# A nanobody against a bacterial nucleotidyltransferase domain protein

A tyrosine on one of the target's helices is the landmark of this site, and the starting nanobody gathered much of CDR2 and part of CDR3 around it. The target is a bacterial nucleotidyltransferase domain-containing protein. All structures and outcomes here were computed with a prediction model, and real binding may differ.

Target: MPEIVEKIKTDLKKSLDKIYADKLKRLILFGSYARGDARSDSDMDFLVVLDIKDSELNVYDEISRMNDDVYDLVLEHEVTISVVPISEEKYQYSIMPFIVNARNEGIAA

Starting nanobody: QVQLQQSGGGLVQAGGSLRLSCAASGRTDRIRVMGWFRQAPGKEREFVGGIIFLIDPTTYADSVRGRFTISRDDAKATVYLQMNSLKPEDTAVYYCATRRSTLGFDSSGAYDIWGQGTQVTVSS

Predicted complex (target, then binder):
Amino acid sequence: MPEIVEKIKTDLKKSLDKIYADKLKRLILFGSYARGDARSDSDMDFLVVLDIKDSELNVYDEISRMNDDVYDLVLEHEVTISVVPISEEKYQYSIMPFIVNARNEGIAA
Amino acid sequence: QVQLQQSGGGLVQAGGSLRLSCAASGRTDRIRVMGWFRQAPGKEREFVGGIIFLIDPTTYADSVRGRFTISRDDAKATVYLQMNSLKPEDTAVYYCATRRSTLGFDSSGAYDIWGQGTQVTVSS
Repeated sequence: MPEIVEKIKTDLKKSLDKIYADKLKRLILFGSYARGDARSDSDMDFLVVLDIKDSELNVYDEISRMNDDVYDLVLEHEVTISVVPISEEKYQYSIMPFIVNARNEGIAA
Repeated sequence: QVQLQQSGGGLVQAGGSLRLSCAASGRTDRIRVMGWFRQAPGKEREFVGGIIFLIDPTTYADSVRGRFTISRDDAKATVYLQMNSLKPEDTAVYYCATRRSTLGFDSSGAYDIWGQGTQVTVSS
């Protein structure tokens, strides 16, 4: 795992811990970086698993809440970062392909 | 590279409906968000609504919430904007756009790939 990816994982985890504290259950790197087939222009995709009931989780509200902090990392490291907030329930039980892939091959931060 | 081809639009009476289409081609596997924007003459481009492709939830600007609906057809790599209960103030050129990140989903400045635009005119 390139040094920059480990730095971003660490910094993102710190930023999200400040926002969510114990509501942040998992931060999972998925996609090309997790599979080991990332290219220099590849995006970093993170699943942000939150202790919020699925029926009460508004994905866009959560993206907006973390936006500025994550974007600072994008600017600092000059890498595209994408965040996908989901409930613990959806992470554990969803059959959506990207969630299944994240459970099977994702890298915890 | 991603290309976006828009279709639909036209002239409609207030209270009417239109459906806009945005067909994506090329490297569509990297798309994370599809956004709809609109621009009236002399105004800045404004966010209308969007959809995250991975998890499929939609969001809308307050001015269109309850009247506009975003849906998609994965087989055709196409996103739709269904516009109901149209008002004269909805008159604008409508654009679809894509982004490789969920960040900045409601900011036109965050998007790099844009459709060609479709005129919607709502008469009184």

Numbering runs sequentially along each chain and follows no antibody scheme. Beside the target's tyrosine, Y60, the site offered a hydrophobic helix face (I63, V70, Y71), strand residues I81 to V84, and an acidic patch (D41, D43, D45). Every mutation was in the nanobody, and each variant was compared with the template, the best design up to that point.

## P57A and S107K

P57A with S107K came out ahead in the prediction and became the template. In CDR2, alanine kept the backbone hydrogen bond to target Y60 but gave up proline's packing against V59 and Y60, while binder I55 lost touch with target M96. Position 107 in CDR3 had no lasting contact in either form. The contacts did not explain the gain.

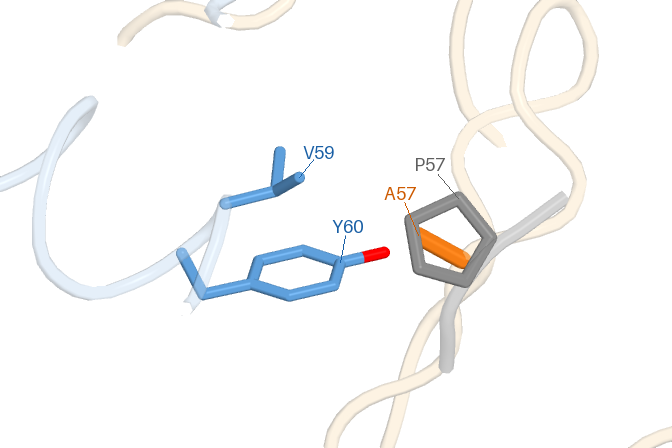
P57A near target V59 and Y60, with the old side chain in gray, the new one in orange and target residues in blue. Here and below, any dashes link polar atoms that lie close in one sampled model; the discussion ignores those that don't recur across predictions.

## F105Y

F105Y came out level with the template and was not kept. The CDR3 ring still lay against target Y60 and I63, and its new hydroxyl hydrogen-bonded to S64. That bond may only have repaid the cost of taking the hydroxyl out of water.

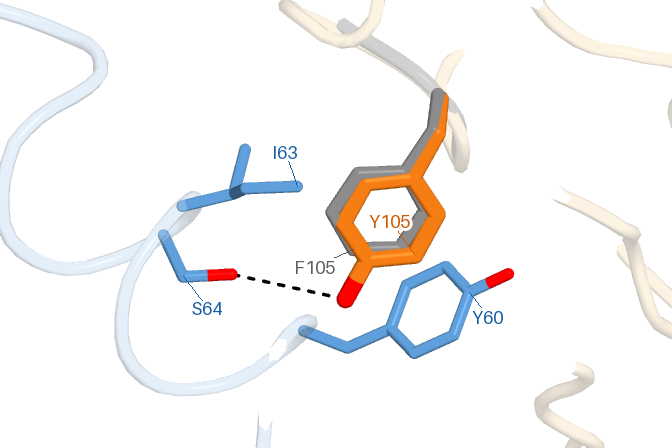
F105Y with target Y60, I63 and S64.

## I52Y and T102W

Together, I52Y and T102W fell far behind in the prediction. In CDR2, Y52 kept the backbone bond to target Y60 and reached S82, but lost isoleucine's packing on Y60. In CDR3, tryptophan still touched target I63 and V83, yet threonine's hydrogen bonds to S82 and the V83 backbone were gone. Binder I55 also left target V84. Bulk probably suited this strand poorly, though either mutation could have been responsible.

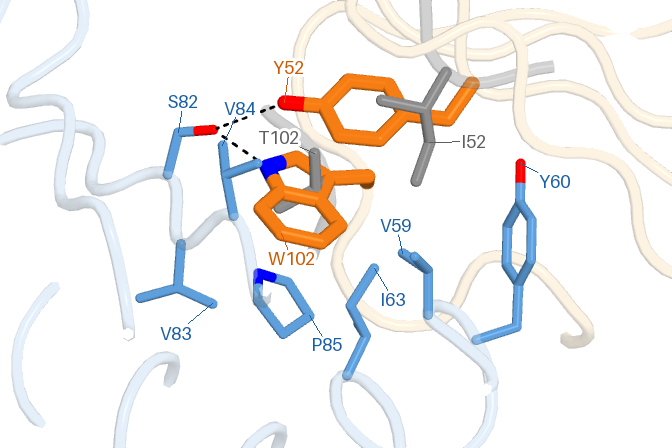
T102W and I52Y among target Y60, I63, S82 and V83.

## T102S

T102S alone came out far behind. Serine held the hydrogen bond to the target's V83 backbone, but lost the bonds to S82 and the packing on I63 and V83. Since serine lacks only a methyl group, threonine's branch probably helped seat the residue where it could bond along the strand.

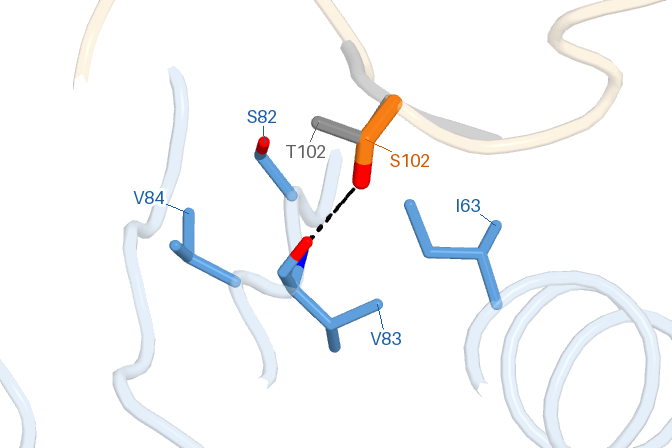
T102S beside target I63, S82, V83 and V84.

## T58P, F105Y and D106N

The prediction put T58P, F105Y and D106N ahead, and all were carried forward. Y105 kept the ring packing and hydrogen-bonded to target S64 and the Y60 backbone. Position 58 in CDR2 only grazed Y60 before and after, and position 106 in CDR3 had no stable partner. Binder I55 lost its packing on target F98, as did T102 on I63.

F105Y alone had been neutral, so the other mutations probably contributed. Proline may have stiffened CDR2, and asparagine removed a negative charge facing an acidic target, but neither was tested separately.

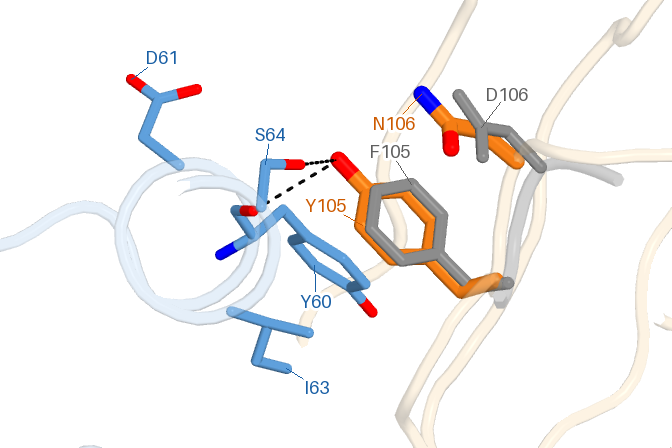
F105Y and D106N near target Y60, D61, I63 and S64.

## L103N and Y105V

L103N with Y105V landed far behind the template. In CDR3, leucine had rested on target N67, V70 and Y71; asparagine bonded to N67 and touched V70 but lost Y71. Valine at 105 reached only Y60, and binder T102 lost its bonds to target S82. A polar residue and a short one apparently covered the helix too thinly.

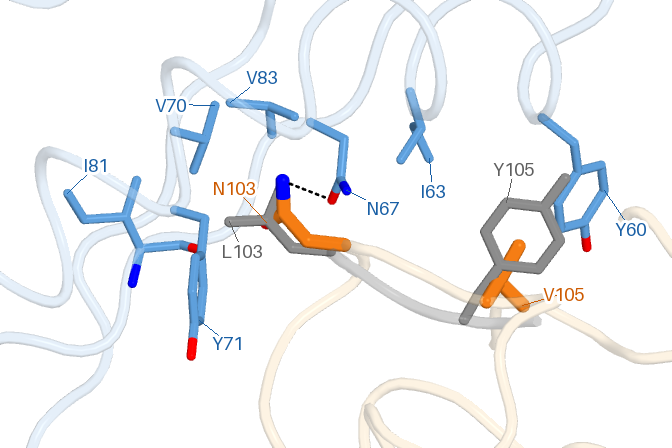
L103N and Y105V against target Y60, I63, N67, V70 and Y71.

## R32K and Y105K

R32K and Y105K came out behind in the prediction. In CDR1, lysine kept the salt bridge to target D45 and added one to D43. K105, however, held nothing steadily where tyrosine had covered Y60 and I63, and neighbouring CDR3 contacts shifted. The missing ring was the likelier cause.

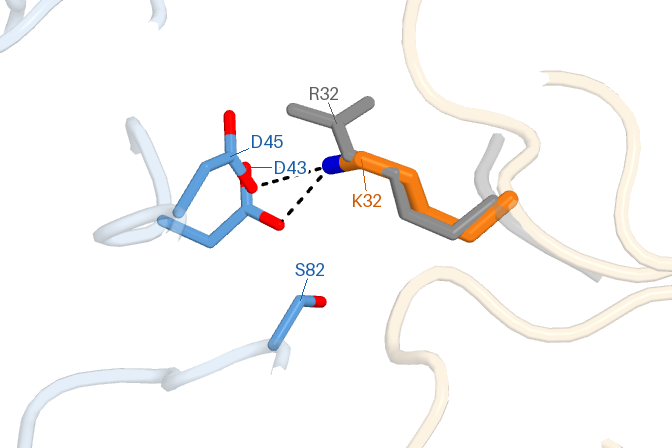
R32K with target D43, D45 and S82.

## I51R and R100Q

The pairing of I51R and R100Q also finished behind. Position 51 in CDR2 merely brushed target Y60 either way. In CDR3, R100 had formed a salt bridge with target D43 and a hydrogen bond to the D41 backbone, whereas glutamine only skimmed the area. Losing a positive charge at the acidic loop plausibly hurt, though R51 may also have disturbed the nanobody itself.

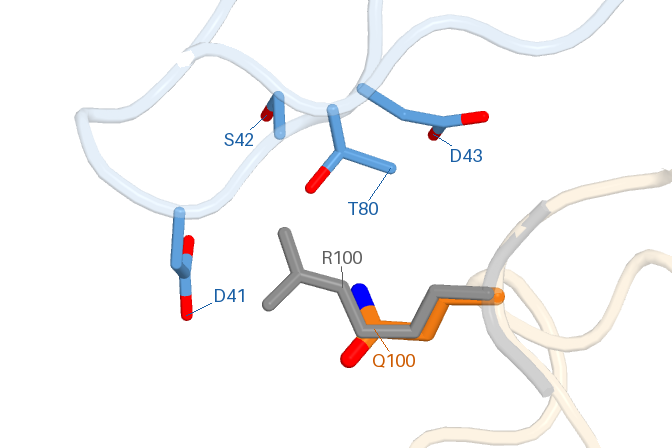
R100Q near target D41, S42, D43 and T80.

## R32Q and T102K

With R32Q and T102K, the variant came out far behind, and the model could not place it reliably. New contacts therefore could not be read. The mutations removed the charge that had paired with target D45 and the threonine that had bonded to S82 and V83.

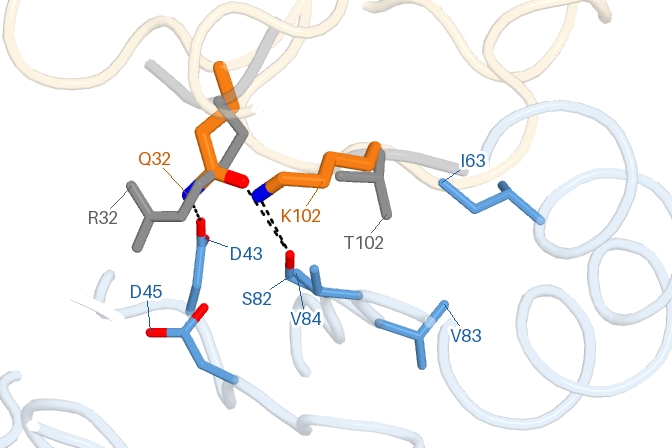
T102K and R32Q with target D43, D45, S82 and V83.

## T102V and Y105R

T102V plus Y105R ended far behind in the prediction. Valine has threonine's shape without its hydroxyl, and it leaned on target I63 and S82 with none of the former hydrogen bonds. R105 found no lasting partner in place of tyrosine's. This fitted a need for the hydroxyl at 102, although the lost ring confounded the comparison.

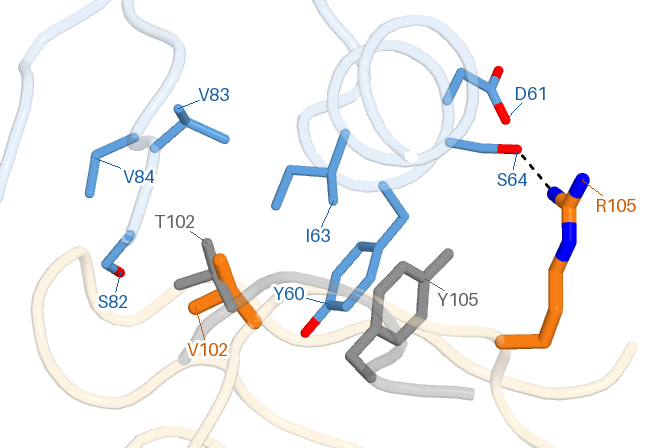
T102V and Y105R near target Y60, I63, S82 and V83.

## R32Y, L54Y and Y105S

R32Y, L54Y and Y105S came out far behind, with no trustworthy binding arrangement. In the template, these positions had supplied the salt bridge to target D45, CDR2 packing on F30 and F98, and the ring against Y60 and I63. The damage could not be assigned among them.

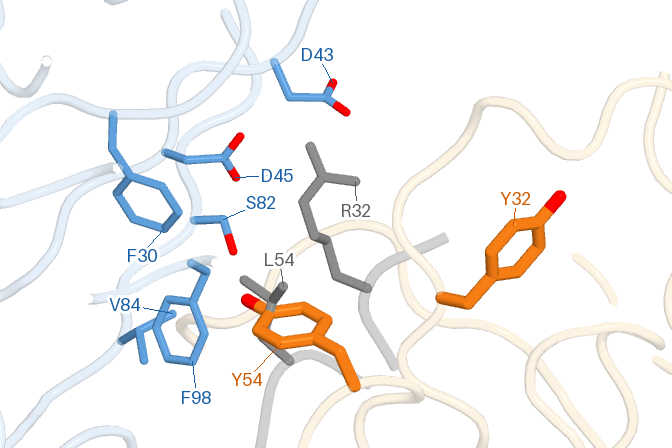
L54Y and R32Y, laid onto the template's pose, near target F30, D45 and F98.

## R30T, L103Y and Y105S

The prediction left R30T, L103Y and Y105S far behind. Threonine in CDR1 escaped the like charge of target R39 but forfeited the salt bridge and hydrogen bond with D41. Y103 shifted its packing from target N67 toward V74, while S105 hardly reached the helix. A larger residue at 103 did not appear to offset the losses elsewhere.

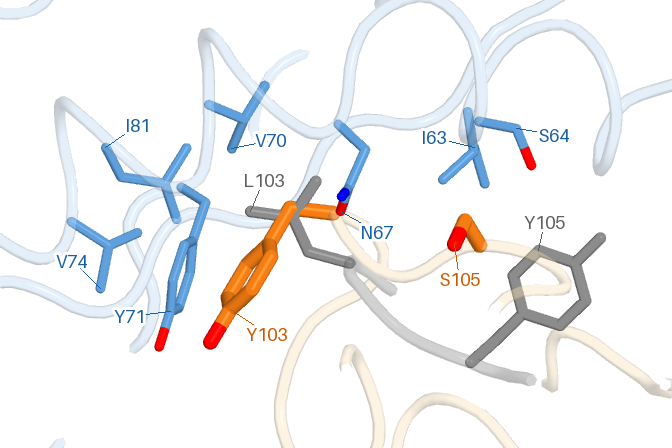
L103Y and Y105S along target I63, S64, N67, V70, Y71 and V74.

## R100P and L103A

R100P with L103A dropped far behind the template. Proline touched target T80 in place of arginine's bonds to D41 and D43, and alanine reached V70 but neither N67 nor Y71. Charge pairing and hydrophobic cover were lost together, and both probably counted.

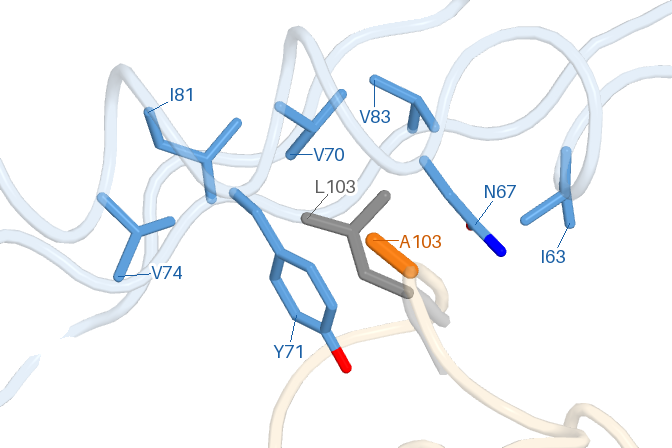
L103A facing target N67, V70 and Y71.

## T59W and L103F

T59W and L103F came out far behind as well. W59 in CDR2 lay on target Y60 as threonine had. F103 left target Y71 and spread toward I63, M66, S82 and V83, while binder T102 lost a hydrogen bond to S82 and G104 lost its bond to N67. The ring may have crowded CDR3 out of position despite its broader contact.

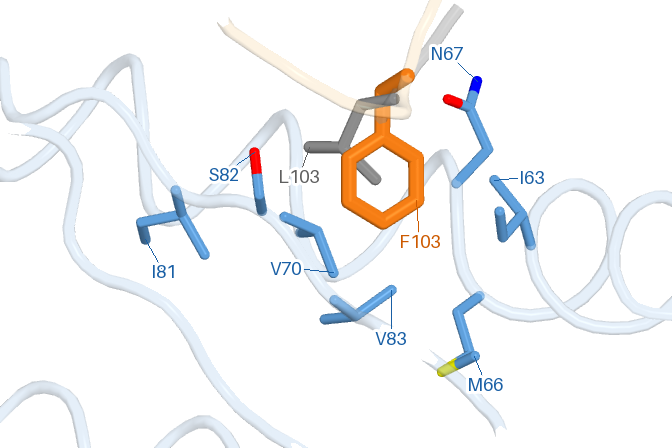
L103F among target I63, M66, N67, V70, S82 and V83.

## R99Q

R99Q came out ahead in the prediction and became the template. Neither residue at this CDR3 position contacted the target steadily, and binder T102 lost its packing on target V83. The contacts gave no explanation; an effect on the loop's own shape was possible.

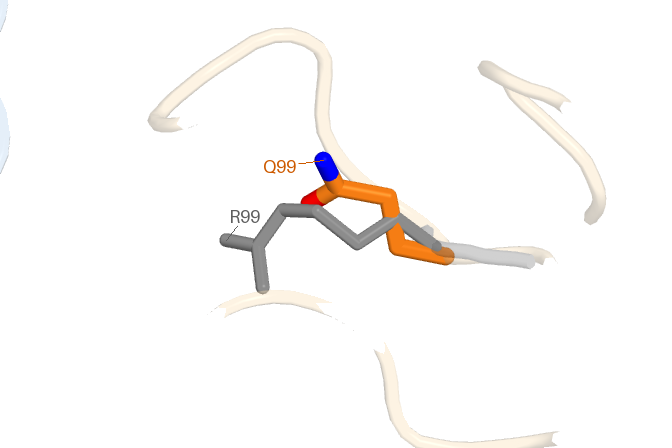
R99Q, with no target residue close enough to be drawn.

## R100N and Y105I

R100N combined with Y105I fell far behind. N100 made a backbone bond to target S82 but abandoned D41 and D43. Isoleucine kept Y60 while losing I63 and S64, and binder T102 again lost a bond to S82. Hydrophobicity alone seemed a poor substitute for the ring, though the arginine was lost too.

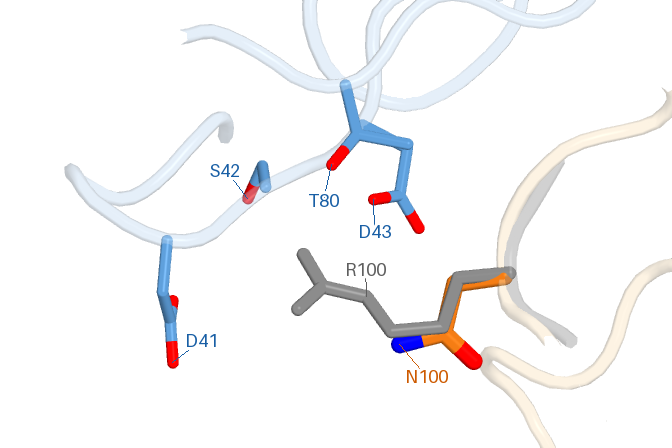
R100N near target D41, S42, D43 and T80.

## L103I and Y105W

L103I with Y105W came out about even in the prediction, so the template stayed. Isoleucine kept target N67 and V70 but not Y71. Tryptophan preserved the packing on Y60 and I63 and the bond to S64, and also bonded to the Y60 backbone. Binder R27 and R30 no longer sat close to target R39. Keeping an aliphatic residue at 103 and an aromatic one at 105 appeared to be tolerated.

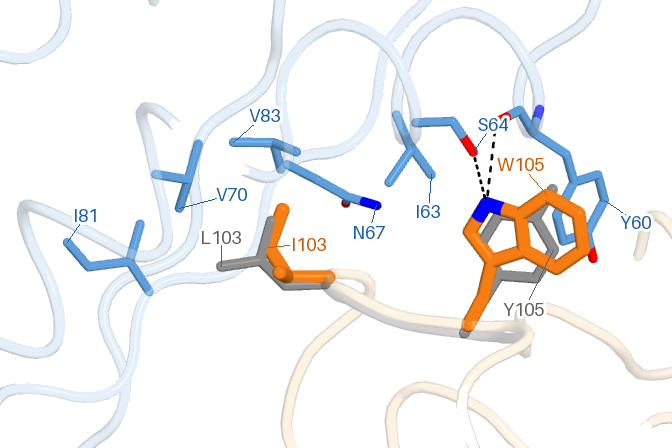
L103I and Y105W with target Y60, I63, S64, N67 and V70.

## The resulting design

The best design was the R99Q template, which also carried P57A, T58P, F105Y, D106N and S107K. It came out far ahead of the start, with a confidently predicted interface.

Final nanobody: QVQLQQSGGGLVQAGGSLRLSCAASGRTDRIRVMGWFRQAPGKEREFVGGIIFLIDAPTYADSVRGRFTISRDDAKATVYLQMNSLKPEDTAVYYCATQRSTLGYNKSGAYDIWGQGTQVTVSS

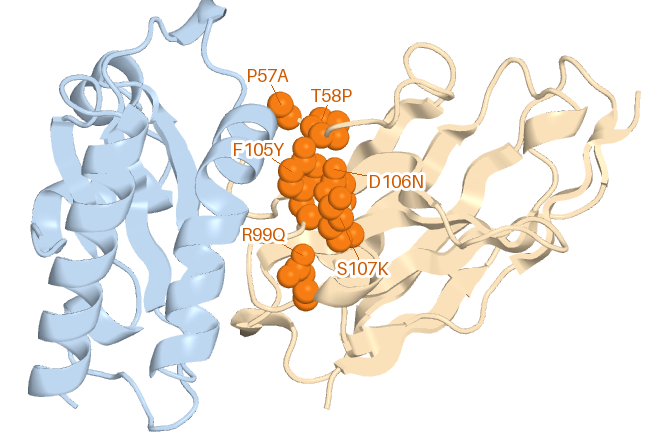
The whole final complex, with the target pale blue, the nanobody pale orange and side chains that differ from the start as orange spheres.

## What the predictions favored

The clearest preference was for threonine at binder position 102, hydrogen-bonded to target S82 and V83; even serine fell far short. The remaining evidence came largely from combined mutations. It favored an aromatic ring at 105 against target Y60 and I63, and a medium aliphatic side chain at 103 against N67 and V70. It also favored positive residues at 30, 32 and 100, facing target D41, D45 and D43.

In CDR2, the favored designs kept backbone bonds from binder 52 and 57 to target Y60, with hydrophobic L54 and I55 over target F30, V59 and F98. Improvements included mutations at the margins of the interface, for reasons the contacts left open. The predictions argued against replacing T102, removing the ring at 105, placing small, polar or aromatic residues at 103, and stripping positive charge from the residues that met the acidic patch.